# Fitting a nanobody to a Sulfuracidifex UPF0033 domain

A methionine sits on a helix of the target, a UPF0033 domain-containing protein from Sulfuracidifex, and the starting nanobody gathered aromatic, aliphatic and basic side chains around it. All structures and binding outcomes described here came from computation, and none was measured.

Target sequence, possibly one domain of the protein: MEEMDLTSLECPGPFMKVATKLMTEKNLELRVMFKDARCRSMILDAAKLIKCEILEDKNENGIFVIAIKKNGSVEDGSQKDIKLGGC

Starting nanobody: QVQLQESGGGLVQPGGSLRLSCAASGFTSEIKLIRWYRQAPGEEREFVAFIFIKYGLPNYADSVKGRFTISRDNGKNTLYLQMNSLKPEDTAVYFCVAAAPGRPASWGQGTQVTVSS

Modelled complex:
């Protein structure tokens, strides 16, 4: 599992870094730490929209911890090559 | 389901510019995230850029940052990808992708961009 300590960044910094990484990588297990509740909402929105799995979502003494899992190139559903390329 | 149509691809010399369009129809008010991806022959699909509609926040892959810019028209039904300082490495089919809560992602058919002398 990859870890990112983003507690020194202000919102939307943690959200932008997490969202970009989730969209860049096909397979990822990522654990992120940050301090701003607004970024928690934004990160969860992004993860849900691209069908990532949330493994952890907690607050430890004012530090938010979210763990996210992304599996495979087909997370977005309908895919031209999948439908046309066939079996 | 959201339907997407890309346009604006073509052949351009290195250093040139193109503007891609992504026109959306159907259920467009539910779209929360629009992404651009590209795929070169024999390669895996690569992230290019995104914009979250709710927050108005775009970001870009490192390979295109500073050269590509997302914008929207006033009607909000068309998203643009302005591509400047194009390089041969940018040659690919470019896809726009829309995401809405509770729906499968919608992909356009793709538009070919070729950067070659």
């Amino acid at each position: 599992m990859e870890e990112m300590d983003l507690t020194s960044l202000e919102c939307p910094g943690p959200f932008m870094k997490v969202a970009t990484k989730l969209m860049t990588e096909k397979n990822l297990e990522l654990r992120v730490m940050f301090k701003d509740a607004r970024c928690r909402s934004m990160i969860l929105d992004a993860a849900k929209l691209i069908k990532c799995e949330i493994l952890e979502d907690k607050n430890e003494n004012g530090i938010f911890v979210i763990a996210i899992k992304k599996n495979g190139s087909v997370e977005d559903g309908s895919q031209k090559d999948i439908k046309l390329g066939g079996c | 389901q959201v339907q997407l149509q890309e346009s604006g691809g073509g052949l351009v010399q290195p250093g040139g510019s193109l503007r891609l369009s992504c026109a959306a129809s159907g259920f467009t008010s539910e779209i929360k995230l629009i992404r651009w991806y590209r795929q070169a022959p024999g390669e895996e699909r690569e992230f290019v850029a995104f914009i979250f509609i709710k927050y108005g926040l775009p970001n870009y892959a490192d390979s295109v940052k500073g050269r590509f810019t997302i914008s929207r028209d006033n009607g909000k039904n068309t998203l643009y990808l302005q591509m400047n300082s194009l390089k041969p490495e940018d040659t690919a089919v470019y896809f726009c992708v829309a995401a809405a809560p509770g729906r499968p992602a919608s992909w356009g058919q793709g538009t070919q961009v070729t950067v070659s002398s």

Residues are numbered sequentially along each chain, without an antibody numbering scheme. Those not marked as the target's belong to the nanobody.

The methionine, target M23, was surrounded by L33, R35, F47, F50 and F52, while Y37 hydrogen-bonded to its backbone. On one side, CDR2 covered target P12, F15 and M16. On the other, CDR1 and CDR3 met at target L49. Each round altered the best design so far, called the reference, and was compared with it.

## The leucine patch and the central methionine

Round 1 made the changes A99→S/P101→F in CDR3, where both original residues rested on target L49. Predicted affinity was higher, and this design became the reference. S99 stayed against the leucine, while F101 reached across target D45, K48 and L49. The broad ring probably covered more of the helix than proline could, although the serine's share was not separated.

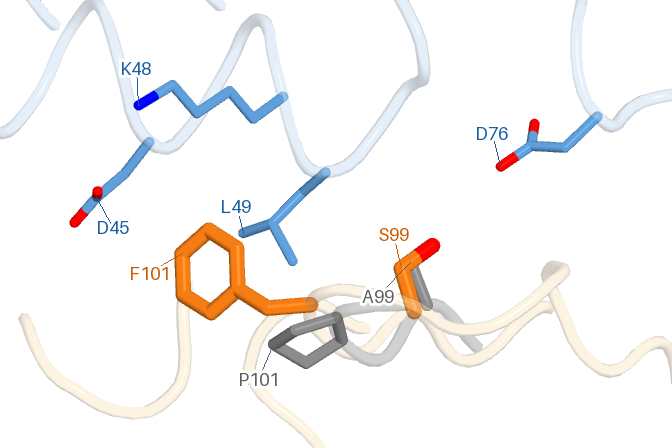
P101→F and A99→S with target D45, K48, L49 and D76, showing old side chains in gray, new ones in orange and target residues in blue. In every panel, a dashed line is a polar contact in that particular model; the text goes by what most predictions agree on, which may be fewer bonds.

Round 2 tried F52→E/L57→H. F52 had touched target F15, A19, M23, A46 and L49, and L57 had covered target P12, F15 and M16. The pair lowered predicted affinity and was dropped. E52 retained only target F15, H57 merely grazed target M16, and F50 lost that methionine. Burying a charge or uncovering the nonpolar patch under position 57 could each have been costly.

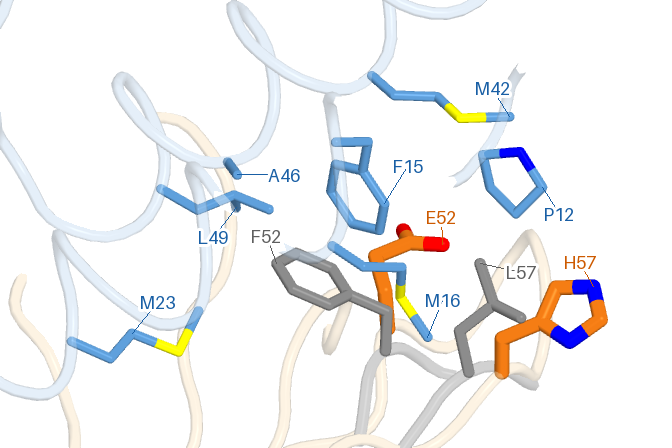
F52→E and L57→H with target residues including P12, F15, M16, M23 and L49.

In round 3, R35→L/F101→K replaced the arginine lying against target M23 and I50 and the ring over target D45, K48 and L49. Predicted affinity was much lower, and both were discarded. No reliable binding arrangement emerged, so contacts could not show which change mattered more.

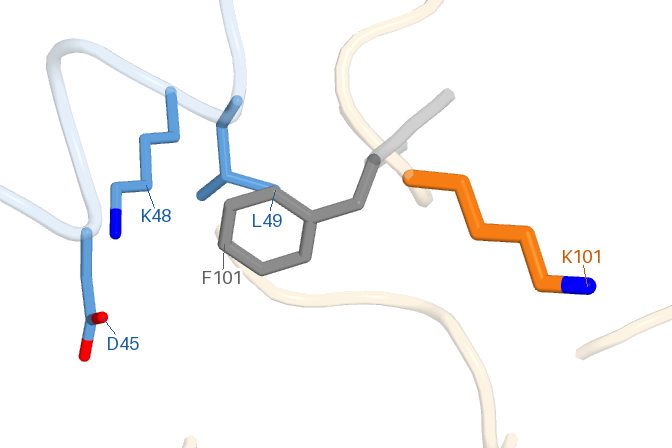
F101→K with target D45, K48 and L49.

Round 4 combined L57→Y/N59→G. The leucine had covered target P12, F15 and M16, and the asparagine had touched target M16 and hydrogen-bonded to target T20. Predicted affinity was about the same, so the reference stayed. Y57 covered the same patch, while G59 gave up the hydrogen bond. Either that bond was dispensable or the larger ring made up for it.

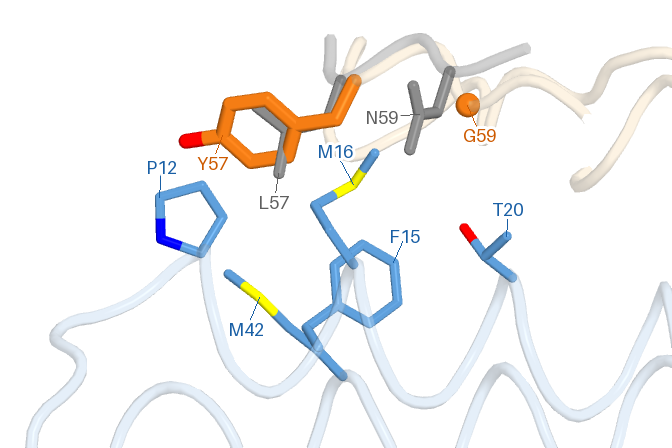
L57→Y and N59→G with target P12, F15, M16, T20 and M42.

Round 5 introduced R35→K/Y55→L. R35 had leaned on target M23 and I50, and Y55 on target F15 and M42, with a hydrogen bond to target D45. The design was rejected with far lower predicted affinity. It could not be placed on the target with confidence. Lysine keeps arginine's charge but lacks its flat guanidinium group, and leucine has no hydroxyl, so either loss might have contributed.

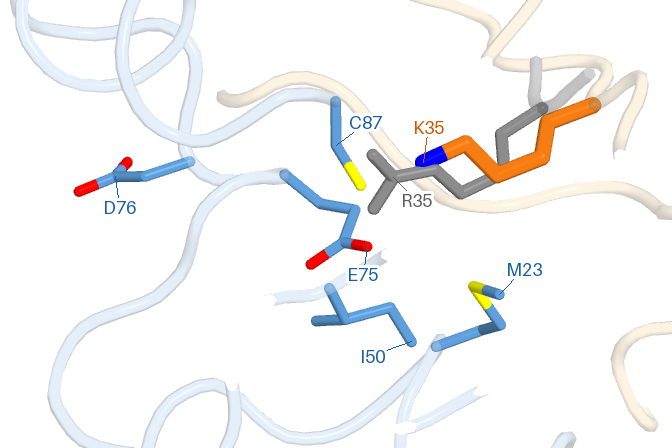
R35→K with target residues including M23, I50, E75 and D76.

Round 6 paired R35→Y/A100→K, exchanging the arginine at target M23 and I50 and an alanine that only brushed target L49 and K51. Predicted affinity fell steeply, and neither change was kept. Y35 still met target M23, but the nanobody shifted: L33 and F52 lost that residue, and F50 lost target M16. With K100 scarcely engaged, a rigid ring disturbing the central cluster was a plausible cause.

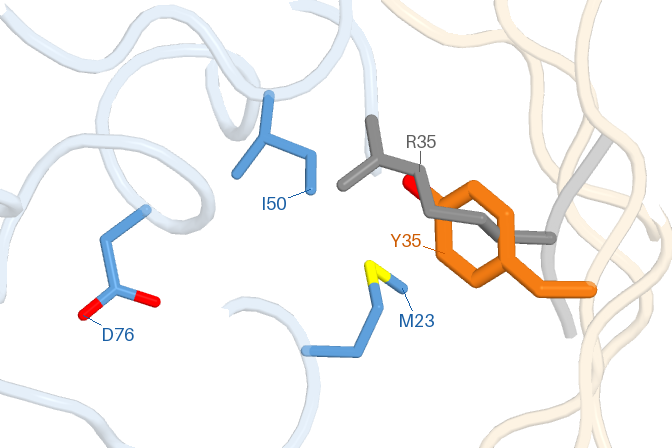
R35→Y with target M23, I50 and D76.

## The loop edges and the aromatic core

Round 7 made the single change P58→S, at a CDR2 residue that only skimmed target M16. Predicted affinity was higher, giving a new reference. The serine was just as peripheral, but its neighbours rearranged. F50 traded target M16 for F15, F52 traded target M23 for D45, and K54 formed a salt bridge with target D45. Removing proline's backbone constraint probably let the loop settle differently.

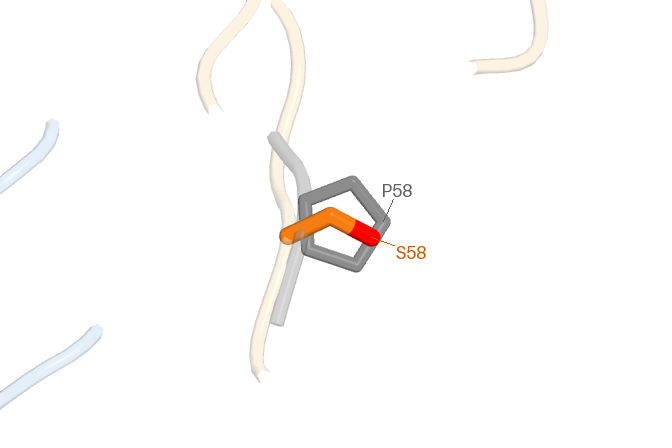
P58→S, with no target residue near enough to be drawn.

Round 8 tested G102→D, where the glycine had lightly touched target K51. Predicted affinity hardly moved, and the glycine was retained. D102 found no lasting partner, so placing an acid near the lysine did not produce a salt bridge.

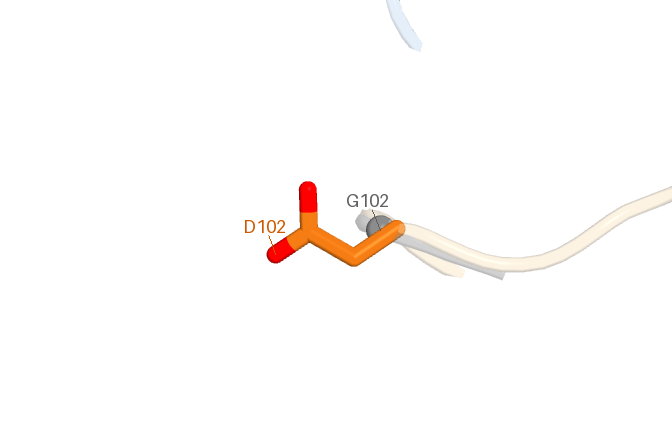
G102→D, with no target residue within drawing range.

Round 9 applied R35→V/Y55→D. In this reference R35 touched target M23 and I50 and formed a salt bridge with target E75, while Y55 touched target M42 and hydrogen-bonded to target D45. The variant had much lower predicted affinity and was set aside. It sat differently on the target, with V35 against target F15 and M16 and D55 faintly touching target M23 and K83. A short valine probably could not replace arginine's reach, and an aspartate would have faced like charge at target D45.

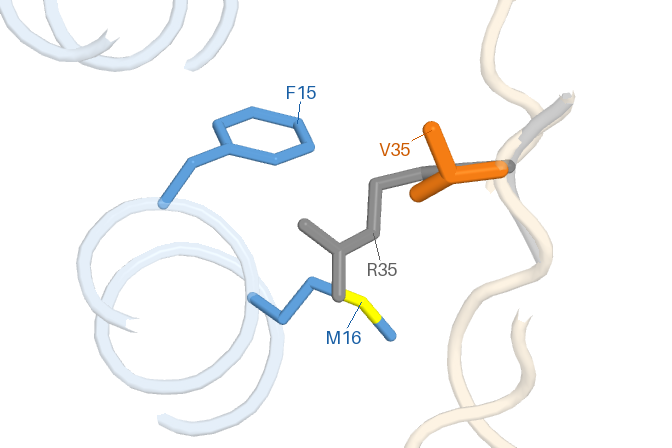
R35→V with target F15 and M16, the old nanobody laid onto the new pose.

In round 10, F50→V/L57→S shrank the ring spanning target F15, A19, T20 and M23 and the leucine over target P12 and F15. Predicted affinity was far lower, and the reference stood. V50 reached only target M23, and S57 only target M16. F52 picked up target A19 and M23 but left target D45 and L49. Y55 gained target F15, and the K54 salt bridge vanished. The neighbours apparently could not compensate for the missing hydrophobic bulk.

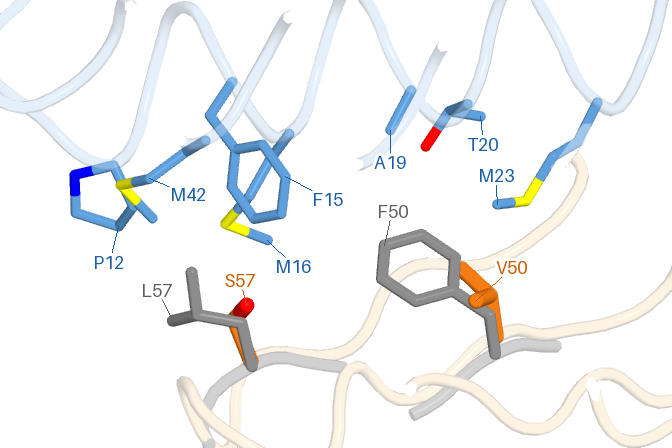
F50→V and L57→S with target residues including P12, F15, M16, A19, T20 and M23.

## The rim around CDR3 and CDR1

Round 11 brought in I53→L/F101→Y. I53 had no lasting target contact, and F101 lay on target D45 and L49. With predicted affinity essentially unchanged, the pair was not adopted. L53 remained uninvolved, while Y101 stayed on target L49 and hydrogen-bonded to target D45. An exposed hydrogen bond competes with water, which may explain why it added nothing evident.

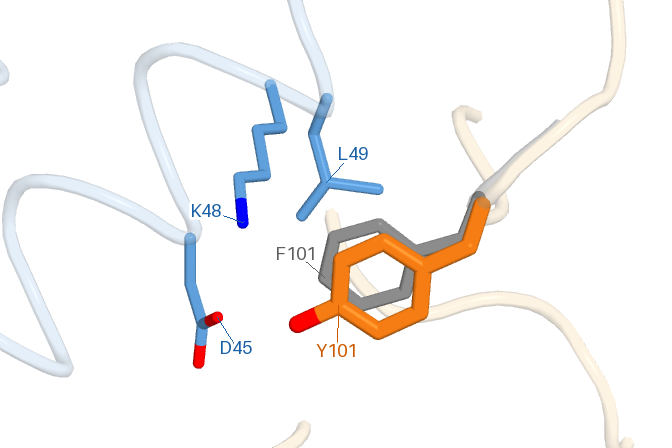
F101→Y with target D45, K48 and L49.

Round 12 made T28→V/E30→S at CDR1 positions that had no persistent contact with the target. Predicted affinity was similar, and the original residues stayed. Neither replacement engaged the target, as might be expected outside the interface.

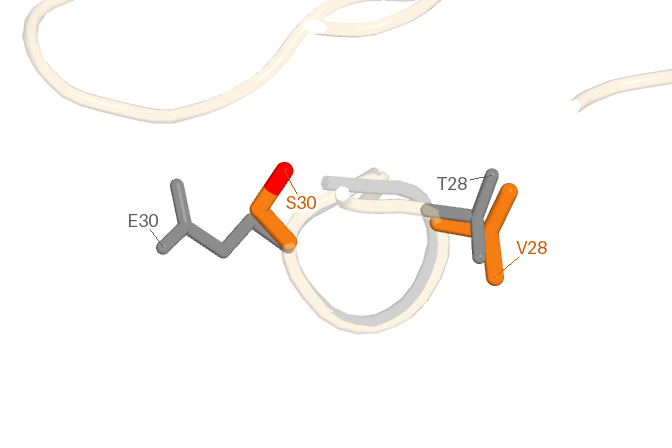
T28→V and E30→S, with no target residue close enough to show.

Round 13 tried A105→K, at an alanine just within reach of target E75. The reference was kept, since predicted affinity stayed level. K105 did lie against the glutamate and form a salt bridge. The cost of desolvating and ordering flexible charged side chains may have cancelled their attraction.

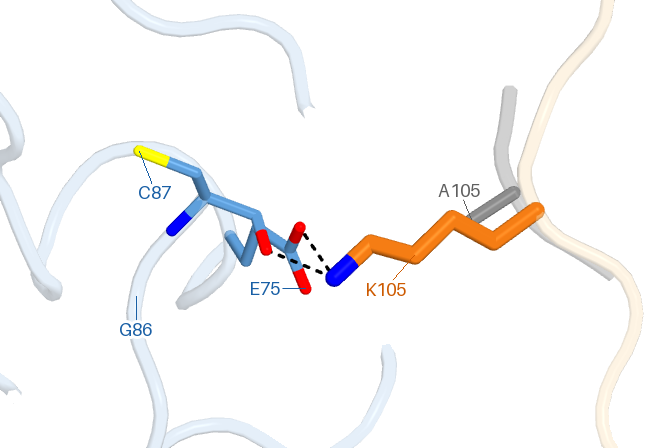
A105→K with target E75, G86 and C87.

Round 14 combined I53→L/R103→S. The isoleucine stood clear of the target, and R103 made a backbone hydrogen bond to target K51. Predicted affinity showed no real difference, and neither change went forward. L53 again found no partner, while S103 preserved the bond, which evidently did not need arginine's side chain.

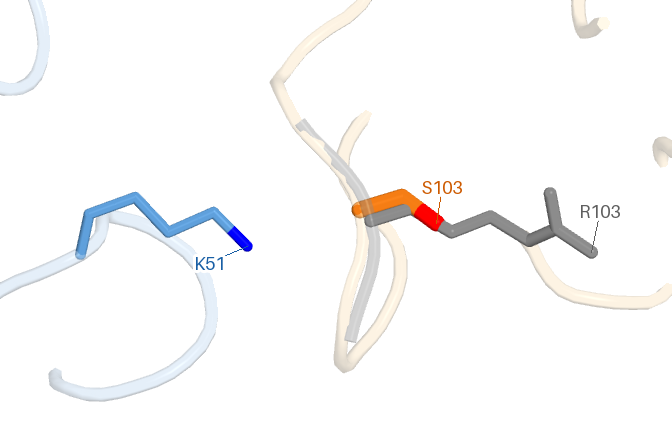
R103→S with target K51.

## CDR2 between target F15 and D45

Round 15 introduced F52→Q/K54→D. F52 had touched target F15, D45, A46 and L49, and K54 had formed the salt bridge with target D45. Predicted affinity was higher, and the design became the reference. Q52 touched only target F15, and D54 had no stable contact, so the contacts did not explain the gain. The result did suggest that round 2 had suffered from H57 or glutamate's charge more than from losing the ring, though the references differed.

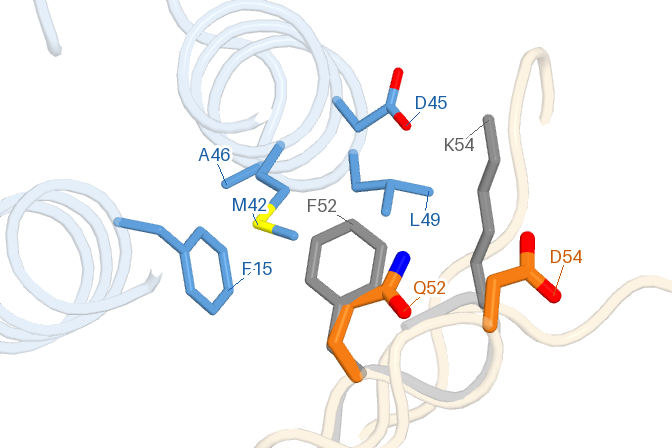
F52→Q and K54→D with target F15, M42, D45, A46 and L49.

Round 16 tested L57→K/R103→L. L57 now covered target P12, F15 and M42, and R103 still made its backbone bond to target K51. Much lower predicted affinity ruled the pair out. The model found no dependable arrangement for the complex. Since position 103 had tolerated serine, a charge on the nonpolar patch at 57 was the likelier cause.

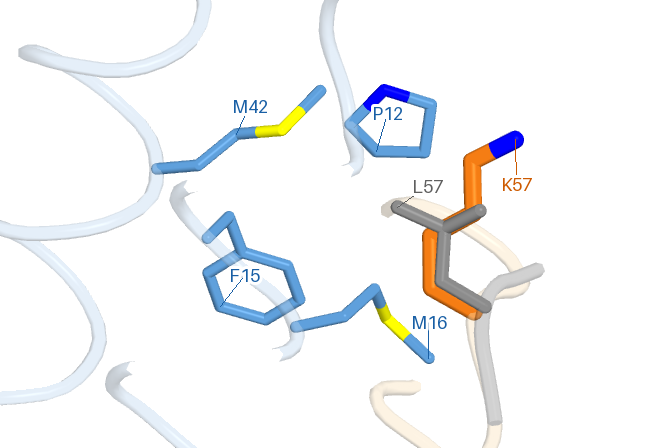
L57→K with target P12, F15, M16 and M42.

Round 17 made Y55→L/S99→Y. Y55 had touched target M42 and hydrogen-bonded to target D45, and S99 had rested on target L49. Predicted affinity was lower, and both changes were dropped. L55 kept the methionine but lost the bond, while Y99 reached target L49 and I50. Elsewhere, Y37 lost its bond to the target M23 backbone, L57 left target M42, framework R45 lost a salt bridge to target D76, and R35 came near the like charge of target K70. The bulky tyrosine may have nudged the interface out of register.

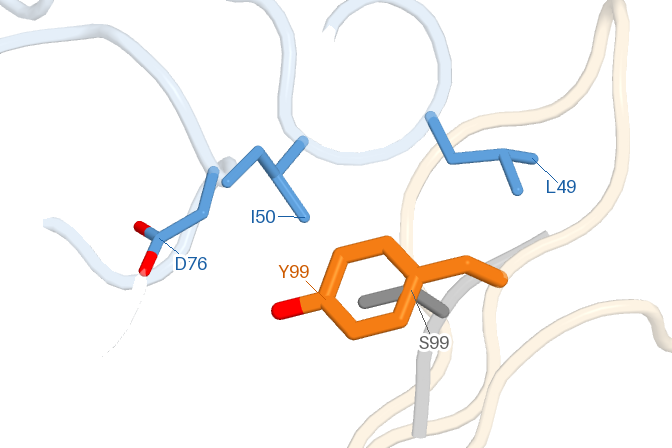
S99→Y with target L49, I50 and D76.

In round 18, F50→A/F101→S removed the rings covering target F15, A19 and M23 and target D45, K48 and L49, respectively. The variant was not retained, as its predicted affinity was lower. A50 held only target M23, S101 barely reached target L49, and the R45 salt bridge was lost. New contacts from Y55 to target D45 and from A105 to target D76 apparently did not repay the uncovered surface.

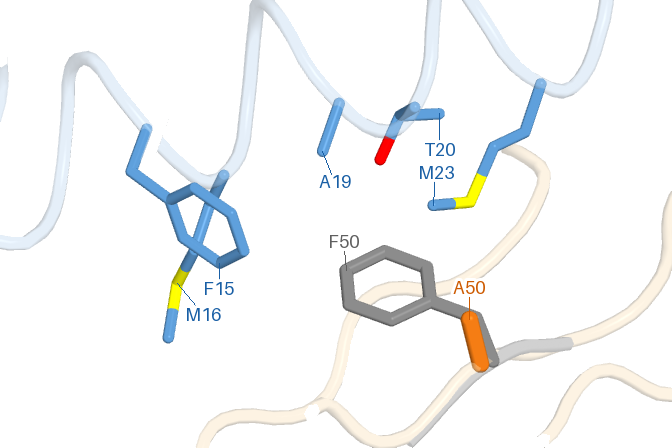
F50→A with target F15, M16, A19, T20 and M23.

Round 19 paired Y55→F/N59→Y. Y55 had touched target M42 and hydrogen-bonded to target D45, while N59 did likewise with target M16 and T20. Predicted affinity dropped sharply, leaving the reference in place. F55 still touched target M42, and Y59 lay on target M16 and T20, but both hydrogen bonds and the R45 salt bridge disappeared. Because round 4 had tolerated losing the bond at 59, the missing hydroxyl at 55 or crowding by Y59 seemed the more likely cause.

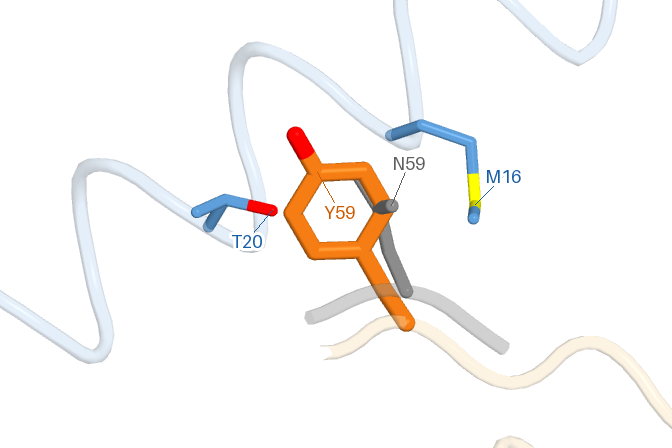
N59→Y with target M16 and T20.

## The resulting nanobody

The best design came from round 15 and carried F52→Q/K54→D/P58→S/A99→S/P101→F. Its interface was modelled with confidence, and its predicted affinity was much higher than that of the starting nanobody.

Final sequence: QVQLQESGGGLVQPGGSLRLSCAASGFTSEIKLIRWYRQAPGEEREFVAFIQIDYGLSNYADSVKGRFTISRDNGKNTLYLQMNSLKPEDTAVYFCVASAFGRPASWGQGTQVTVSS

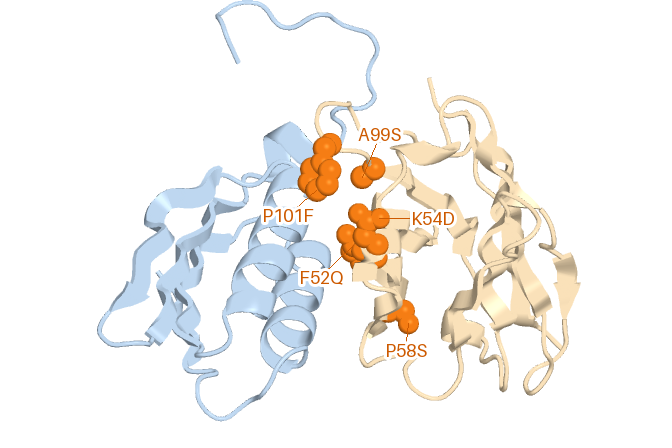
The final complex, with the target in pale blue, the nanobody in pale orange and side chains that differ from the start as orange spheres.

## What this target wants

The predictions favored an intact cluster around target M23, with arginine at 35 and a large hydrophobic ring at 50. Every variant replacing either had lower predicted affinity, although each also carried a second change. L33, Y37 and F47 completed the cluster but were never varied.

On the flanks, the predictions favored leucine or tyrosine at 57 over target P12 and F15, and tyrosine at 55 to hydrogen-bond with target D45. Target L49 was best served by phenylalanine or tyrosine at 101 together with a small residue at 99. Serine was preferred to proline at 58, and Q52 with D54 was favored as a pair.

The choices to avoid, judging from paired changes, were small or charged residues at 57 and 101 and added bulk at 59 or 99. An extra hydrogen bond or salt bridge at the rim brought no predicted benefit, so covering the nonpolar surface without disturbing the centre appeared to matter more.